Designing a minibinder against retinol-binding protein pinta-like

The binder covers a largely helical surface of retinol-binding protein pinta-like, where exposed nonpolar side chains lie among polar and positively charged groups. It is a minibinder of 67 residues with three helices. Every structure and outcome here is computed, and none comes from measurement.

The target sequence is: MATAIDLSDNQEAKKFAEEELNETDETRVNSLEELKRWLQEEPQLHARLEDQYLLAFLRGSKFNMEKTKKKVKNYYKMRRDVPEWFSNRDPELNQMQELIKLGCFVPLKKKQDNRLVVIIRTAAHNPSIHTQDDVFKAGTMMMDVAAMENVISSHLYGVTAILDMTGQSFAHVRQLTPSIIGKAVNCWQNYHIRPKHLEFINAPTAVHVVISIFKSFMNSKLRERVRTHLPGQLKDLYTVVDPKILPPEYGGEGETMQELIDYWNDKYISYKSWFLDDEQYKAD

The starting binder, which is the first running best, is: MPYSKEAYEEIDEAYFALLDYMEENGILTEPAYADGDEVYDKFFKKDPKFKEIEDHFMKVLKDDEGL

Predicted structure:
């Protein structure tokens, strides 16, 4: 944690931060001080003030202070306005344990070009039992823990998501309404980590049509990050993910999905006290 | 939420109508064997009902060009 703050033990990351994020030792210190002072004058946000949390937003916004303040403000308002995703995030609740064990969101331990790689299995849950809001709650828990366990990747490089839609039924598609997708887009735009790639695989025909409709709804920036891949046509996926780092279930040489599910479940449980404490950090 | 509750209710209603239309026409199948743009062109581009749904989506999108 402390070494990720000033990047002193990672010269590659320090060079990337200087060249791509406008982060020098001076801008880091001055921006942290300015952001803390601003947040102390905004007590209604009830924001975290520790350097590691503030740096995530600064780095994600390339140290542009106006964008950083807007994103921080929107993030803590979102936590107030979407309690269905950000409240009662207890990893030991029955429904959370079910969703975690189904492997709805599974980060790899291996990175791609320093980015986190996450496999999202959009149809792993049972839509008769689990709401899409509970699935997305588990998703916010995964992103927060994966980010804290992978600070350099999360602060500097971002996430590549592989969305595996195998088994998507009509009931799953009905849960993925424009309203819920709109909430997810808002979350992505104001989170401390942004998806760099959204790579859909194994989508049924109807989901391809729905994705096309949602693309017409999206702004150009978000649209550029969404790609779909037909079965047996993963050549373009492999331009952003080395297939060797994938689990064997996806043809790779990495840890199995079950090994990763078990690893991350242990991590989520170890963060239970952090989740309890974290709930207080939301706008009035 | 970047859109009003009322706007999302309209879009969601149009979405469910689209899904019902696709279900009635057997479009949701096992793993897709056709590009979604190809399916869009074949079934929906010429369809007056889909054109109505598309026009509604585009109107809401244009009004809420903040996403």

Does Y15M disrupt the binder's association with the target? Binder Tyr15, in helix 1, hydrogen-bonds to the backbone of target Val173 and Leu176 and rests against Leu176, Thr177 and Pro178. Yes, predicted association is severely disrupted. The variant cannot be placed reliably on the target, so its contacts are unknown. Methionine lacks both the ring and the hydroxyl, which probably costs packing and hydrogen bonds together.

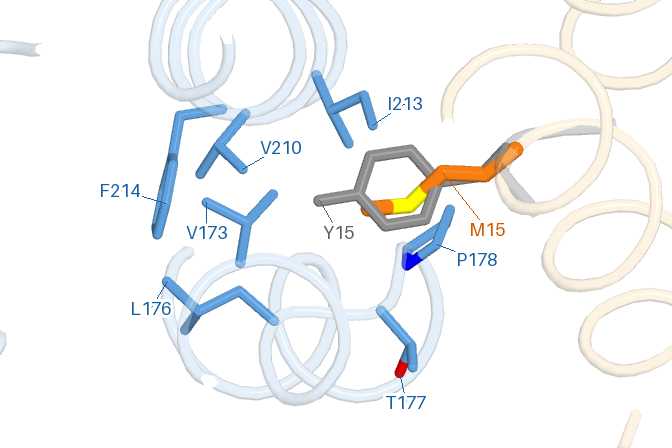
Y15M is shown with the old side chain gray, the new one orange and target residues blue, including Val173, Leu176 and Pro178. Dashes in these pictures mark polar contacts in a single prediction; the description keeps to bonds found in a majority of the models.

Does Y15F+M22I sacrifice predicted binding strength? Besides Tyr15 with its backbone bonds, this trial alters binder Met22, which meets target Ala206 and Val209 from helix 1. Yes, predicted strength is sacrificed, and no dependable bound structure emerges. Phenylalanine keeps the ring but cannot make the hydroxyl's bonds, while branched isoleucine is less adaptable than methionine. Either change could be responsible.

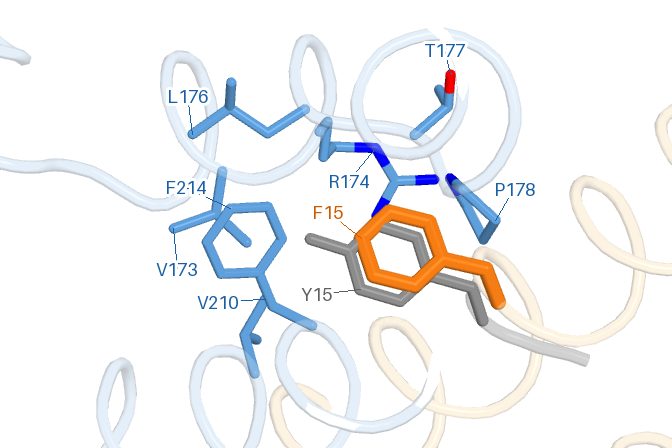
Y15F is shown near target Val173, Arg174, Leu176 and Pro178.

Is the Y15L variant predicted to bind less well than the running best? Here only the tyrosine lying against target Leu176, Thr177 and Pro178 is replaced. Yes, much weaker binding is predicted. The binder's placement is again uncertain, but the result suggests that nonpolar bulk alone cannot stand in for tyrosine.

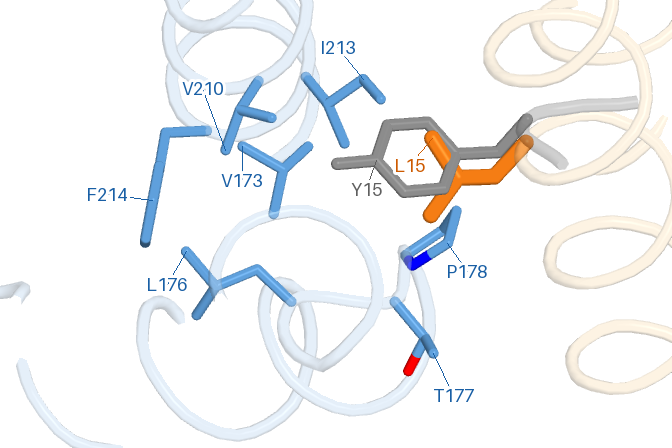
Y15L is shown beside target Val173, Leu176, Thr177 and Pro178.

How should the E65L variant be ranked against the running best? Binder Glu65, in helix 3, has no lasting contact with the target. The variant ranks above the running best in predicted binding, and E65L is carried forward. Leu65 lies against target Ser216 and Phe217, and binder Leu67 also reaches Ser216. Elsewhere, binder Leu28 trades target Phe170 and Pro204 for Thr205. Leucine probably covers the Phe217 ring more favorably than a charged carboxylate can.

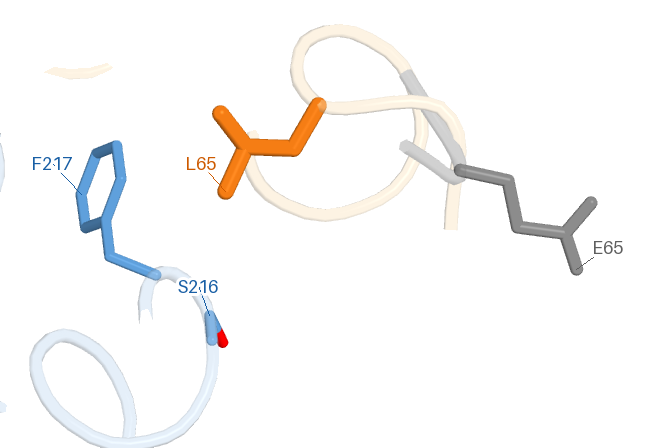
E65L is shown by target Ser216 and Phe217, with the old binder superimposed on the new pose.

Should I prioritize L28M+L65M when choosing which binders to make? Binder Leu28, in a loop, touches target Thr205 and Ala206, while binder Leu65 covers target Ser216 and Phe217. There is no particular reason to, as predicted binding is about the same. Met28 meets target Ser169, Phe170 and Ala206 and forms a backbone-to-backbone hydrogen bond with Thr205, while Met65 keeps only Phe217. Gains and losses may cancel, or both sites may simply tolerate methionine. The leucines stay.

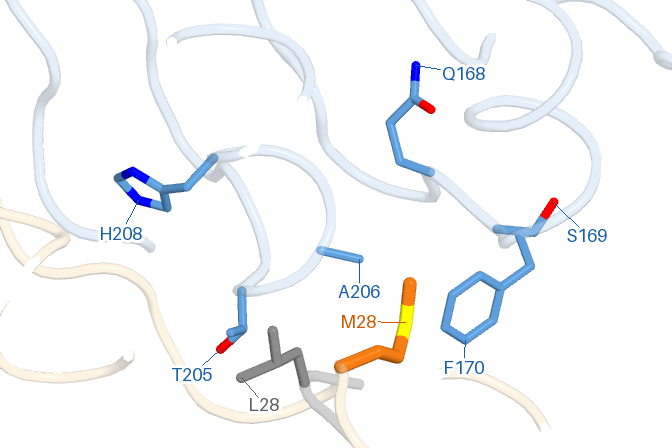
L28M is shown among target Ser169, Phe170, Thr205 and Ala206.

If D12V+Y33S were the only difference from the running best, would binding remain the same? Binder Asp12, in helix 1, hydrogen-bonds to the backbone and side chain of target Ser179, and binder loop residue Tyr33 grazes target Leu230. No, binding is predicted to decrease. Ser33 still grazes Leu230, but Val12 only brushes target Pro178. Binder Met1, Tyr3 and Tyr8 lose contacts, although Met22 gains target Val209. Losing the Ser179 bonds is a plausible cause, but neither change is tested alone.

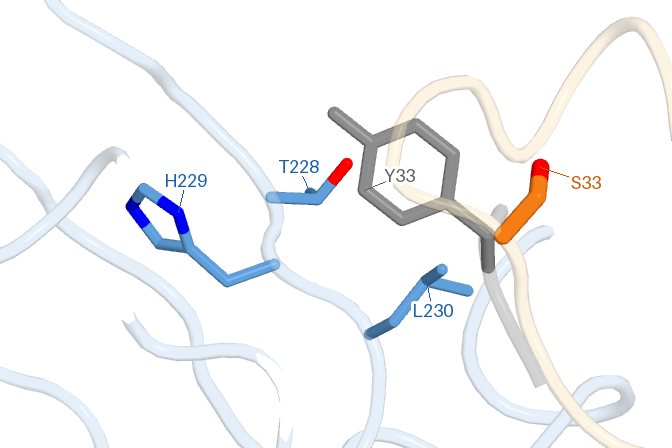
Y33S is shown near target Thr228, His229 and Leu230.

Does Y15I+L65M disrupt association with the target? In the running best, binder Tyr15 adds target Val209 and Ile213 to its earlier partners, and binder Leu65 meets target Ser216 and Phe217. Yes, modelled association suffers greatly, leaving no trustworthy bound arrangement. The other Tyr15 replacements make the missing tyrosine the likelier cause, though the pair does not prove it.

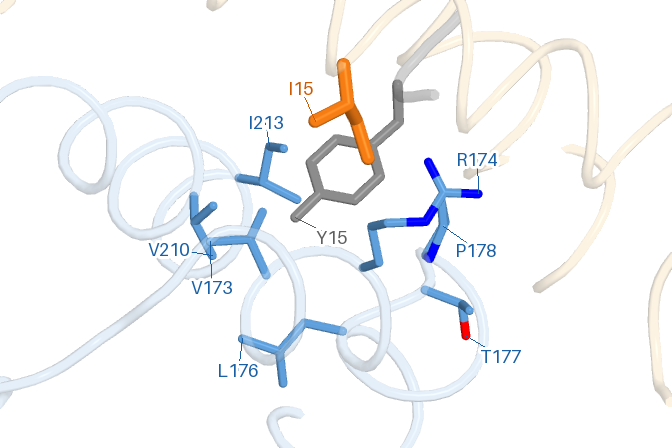
Y15I is shown with target Val173, Leu176, Pro178 and Ile213.

Does L18A sacrifice predicted binding strength? Binder Leu18, in helix 1, leans on target Val209. Yes, much of the predicted strength is lost, and the binder's position becomes uncertain. That contact alone hardly explains so large a drop, so leucine may also support the binder's own fold in a way that small alanine cannot.

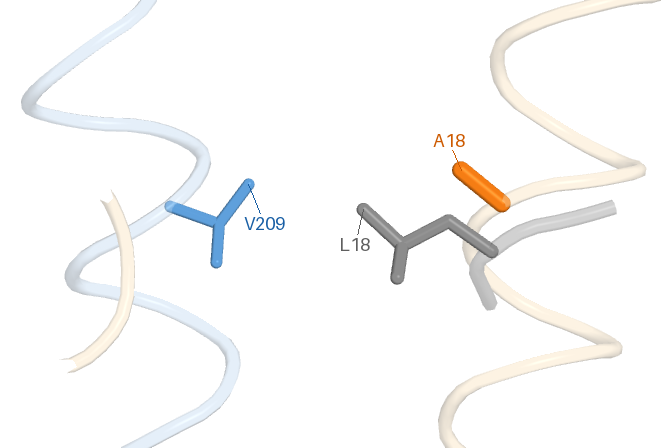
L18A is shown opposite target Val209.

Is weaker binding expected from I11M than from the running best? Binder Ile11, in helix 1, touches target Pro178. No, much better binding is predicted, and I11M joins E65L in the running best. Met11 keeps Pro178 and also reaches target Phe217. Its longer, flexible side chain appears to bridge the two nonpolar rings.

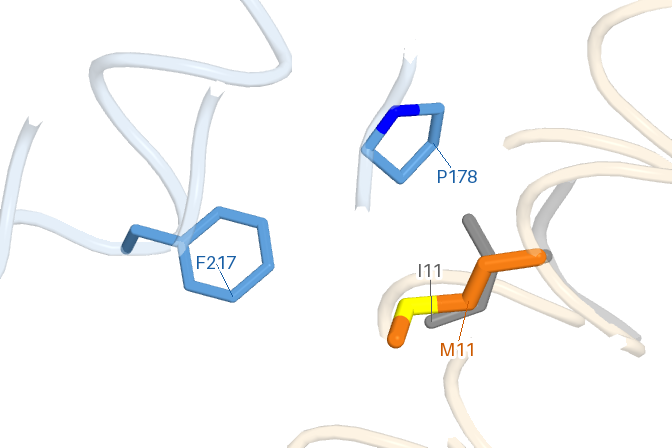
I11M is shown with target Pro178 and Phe217.

How should L28F be ranked against the running best? Binder Leu28 now contacts target Ser169, Phe170, Pro204 and Ala206. The variant is roughly level in predicted binding and is not kept. Phe28 retains only Phe170 and Ala206, suggesting that a ring fits this loop site without adding useful packing.

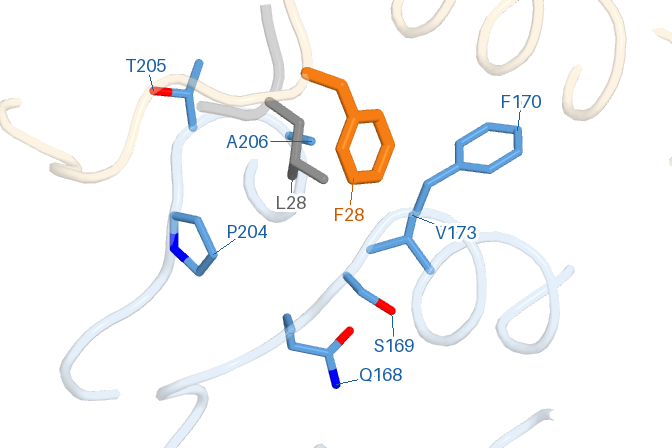
L28F is shown among target Ser169, Phe170, Pro204 and Ala206.

Should I prioritize L28Y, which replaces the same leucine beside target Phe170 and Ala206? There is no particular reason to, since expected binding is essentially unchanged, and leucine stays. Tyr28 hydrogen-bonds to the backbone of target Gln168 and touches Phe170, Thr205 and Ala206. The new bond may do little more than replace one with water.

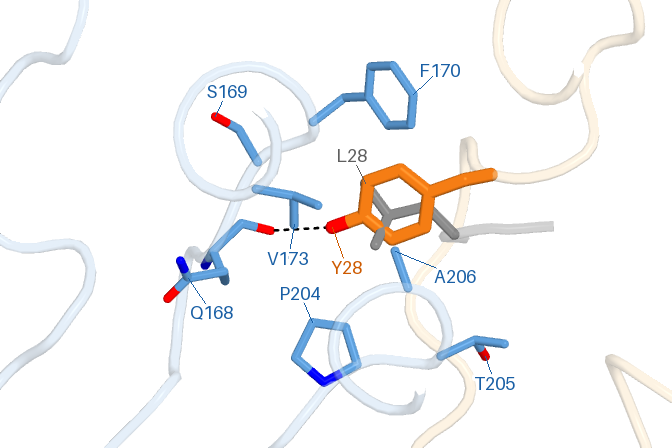
L28Y is shown near target Gln168, Phe170, Thr205 and Ala206.

If P31Y+G36W were the only difference, would binding remain the same? Binder loop residue Pro31 hydrogen-bonds through its backbone to target Thr205, and binder Gly36, in helix 2, just skims target His208. No, computed binding would decrease. Tyr31 keeps the backbone bond and Trp36 settles against Thr205 and His208, but binder Tyr40 loses those same partners and binder Phe57 loses target Pro178. Tryptophan may displace existing packing, or removing proline may loosen the loop.

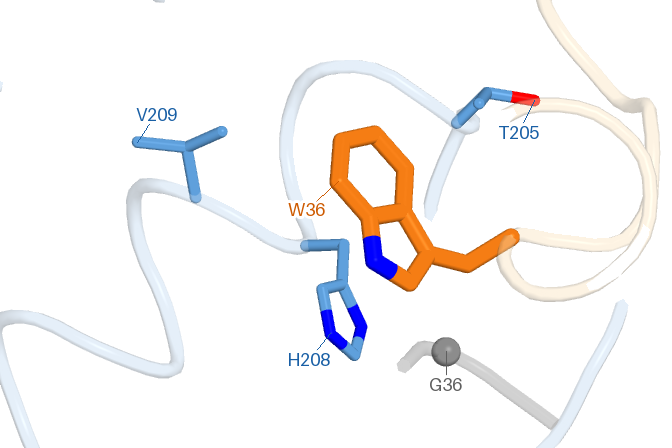
G36W is shown by target Thr205, His208 and Val209, with the old binder overlaid on the new pose.

Does Y8V disrupt association? Binder Tyr8, in helix 1, spans target Pro178, Ser179 and Phe217. Yes, predicted association weakens. Val8 retains only Ser179, and binder Met1 loses target Lys183. Valine is probably too short to cover the proline and phenylalanine rings.

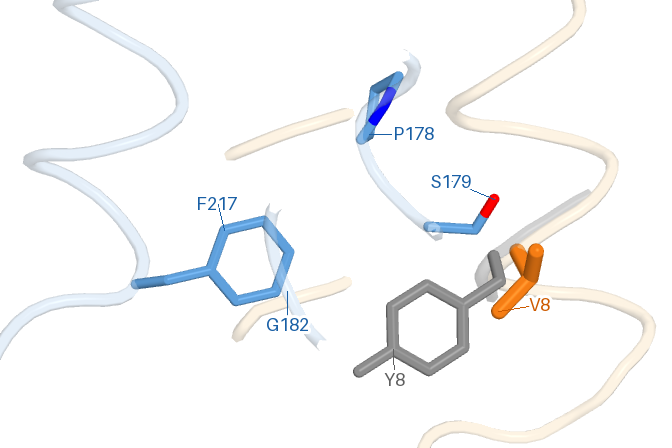
Y8V is shown beside target Pro178, Ser179 and Phe217.

Does F43I+E54Y sacrifice predicted binding strength? Neither binder Phe43, in helix 2, nor Glu54, in helix 3, touches the target consistently. No, predicted strength improves, and both changes are kept. Ile43 still has no lasting contact, whereas Tyr54 lies against target Val209. Binder Thr29 also gains target Phe170, and binder Tyr40 hydrogen-bonds to the backbone of target Ala206. Covering Val209 may help, as may repacking around Ile43, but the two effects cannot be separated.

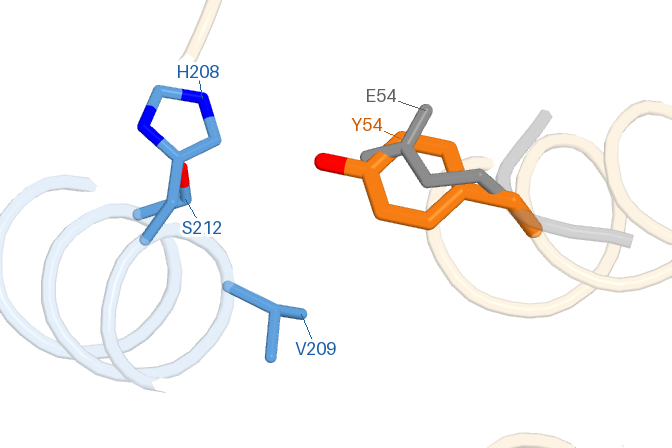
E54Y is shown near target His208, Val209 and Ser212.

The overall best design carries I11M+F43I+E54Y+E65L and is predicted to bind far better than the start, with a confidently modelled interface. Its sequence is: MPYSKEAYEEMDEAYFALLDYMEENGILTEPAYADGDEVYDKIFKKDPKFKEIYDHFMKVLKDDLGL

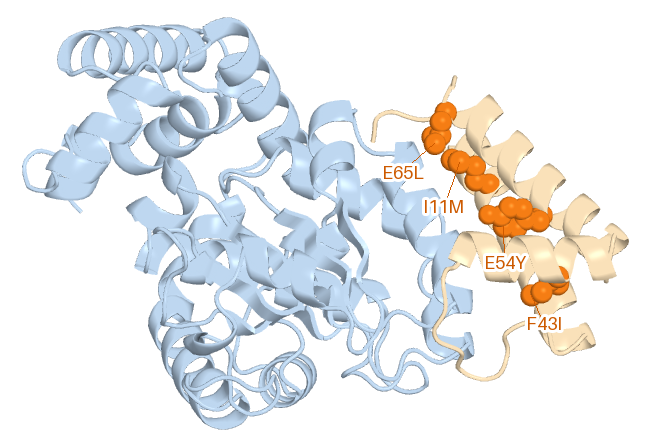
The final complex is shown with the target pale blue, the binder pale orange and side chains that differ from the start as orange spheres.

The predictions favor a binder whose first helix carries the interface. That means tyrosine at position 15 to bond with the target backbone, leucine's bulk at 18, a large ring at 8, and flexible methionine at 11 to span target Pro178 and Phe217. Binder Asp12 is probably worth keeping opposite target Ser179.

On helix 3, they favor nonpolar leucine at 65 and tyrosine at 54, the latter tested only alongside Ile43. Binder position 28 accepts several large side chains without clear gain. The predictions argue against replacing Tyr15, shrinking Tyr8 or Leu18, and placing bulky rings at binder positions 31 and 36 together.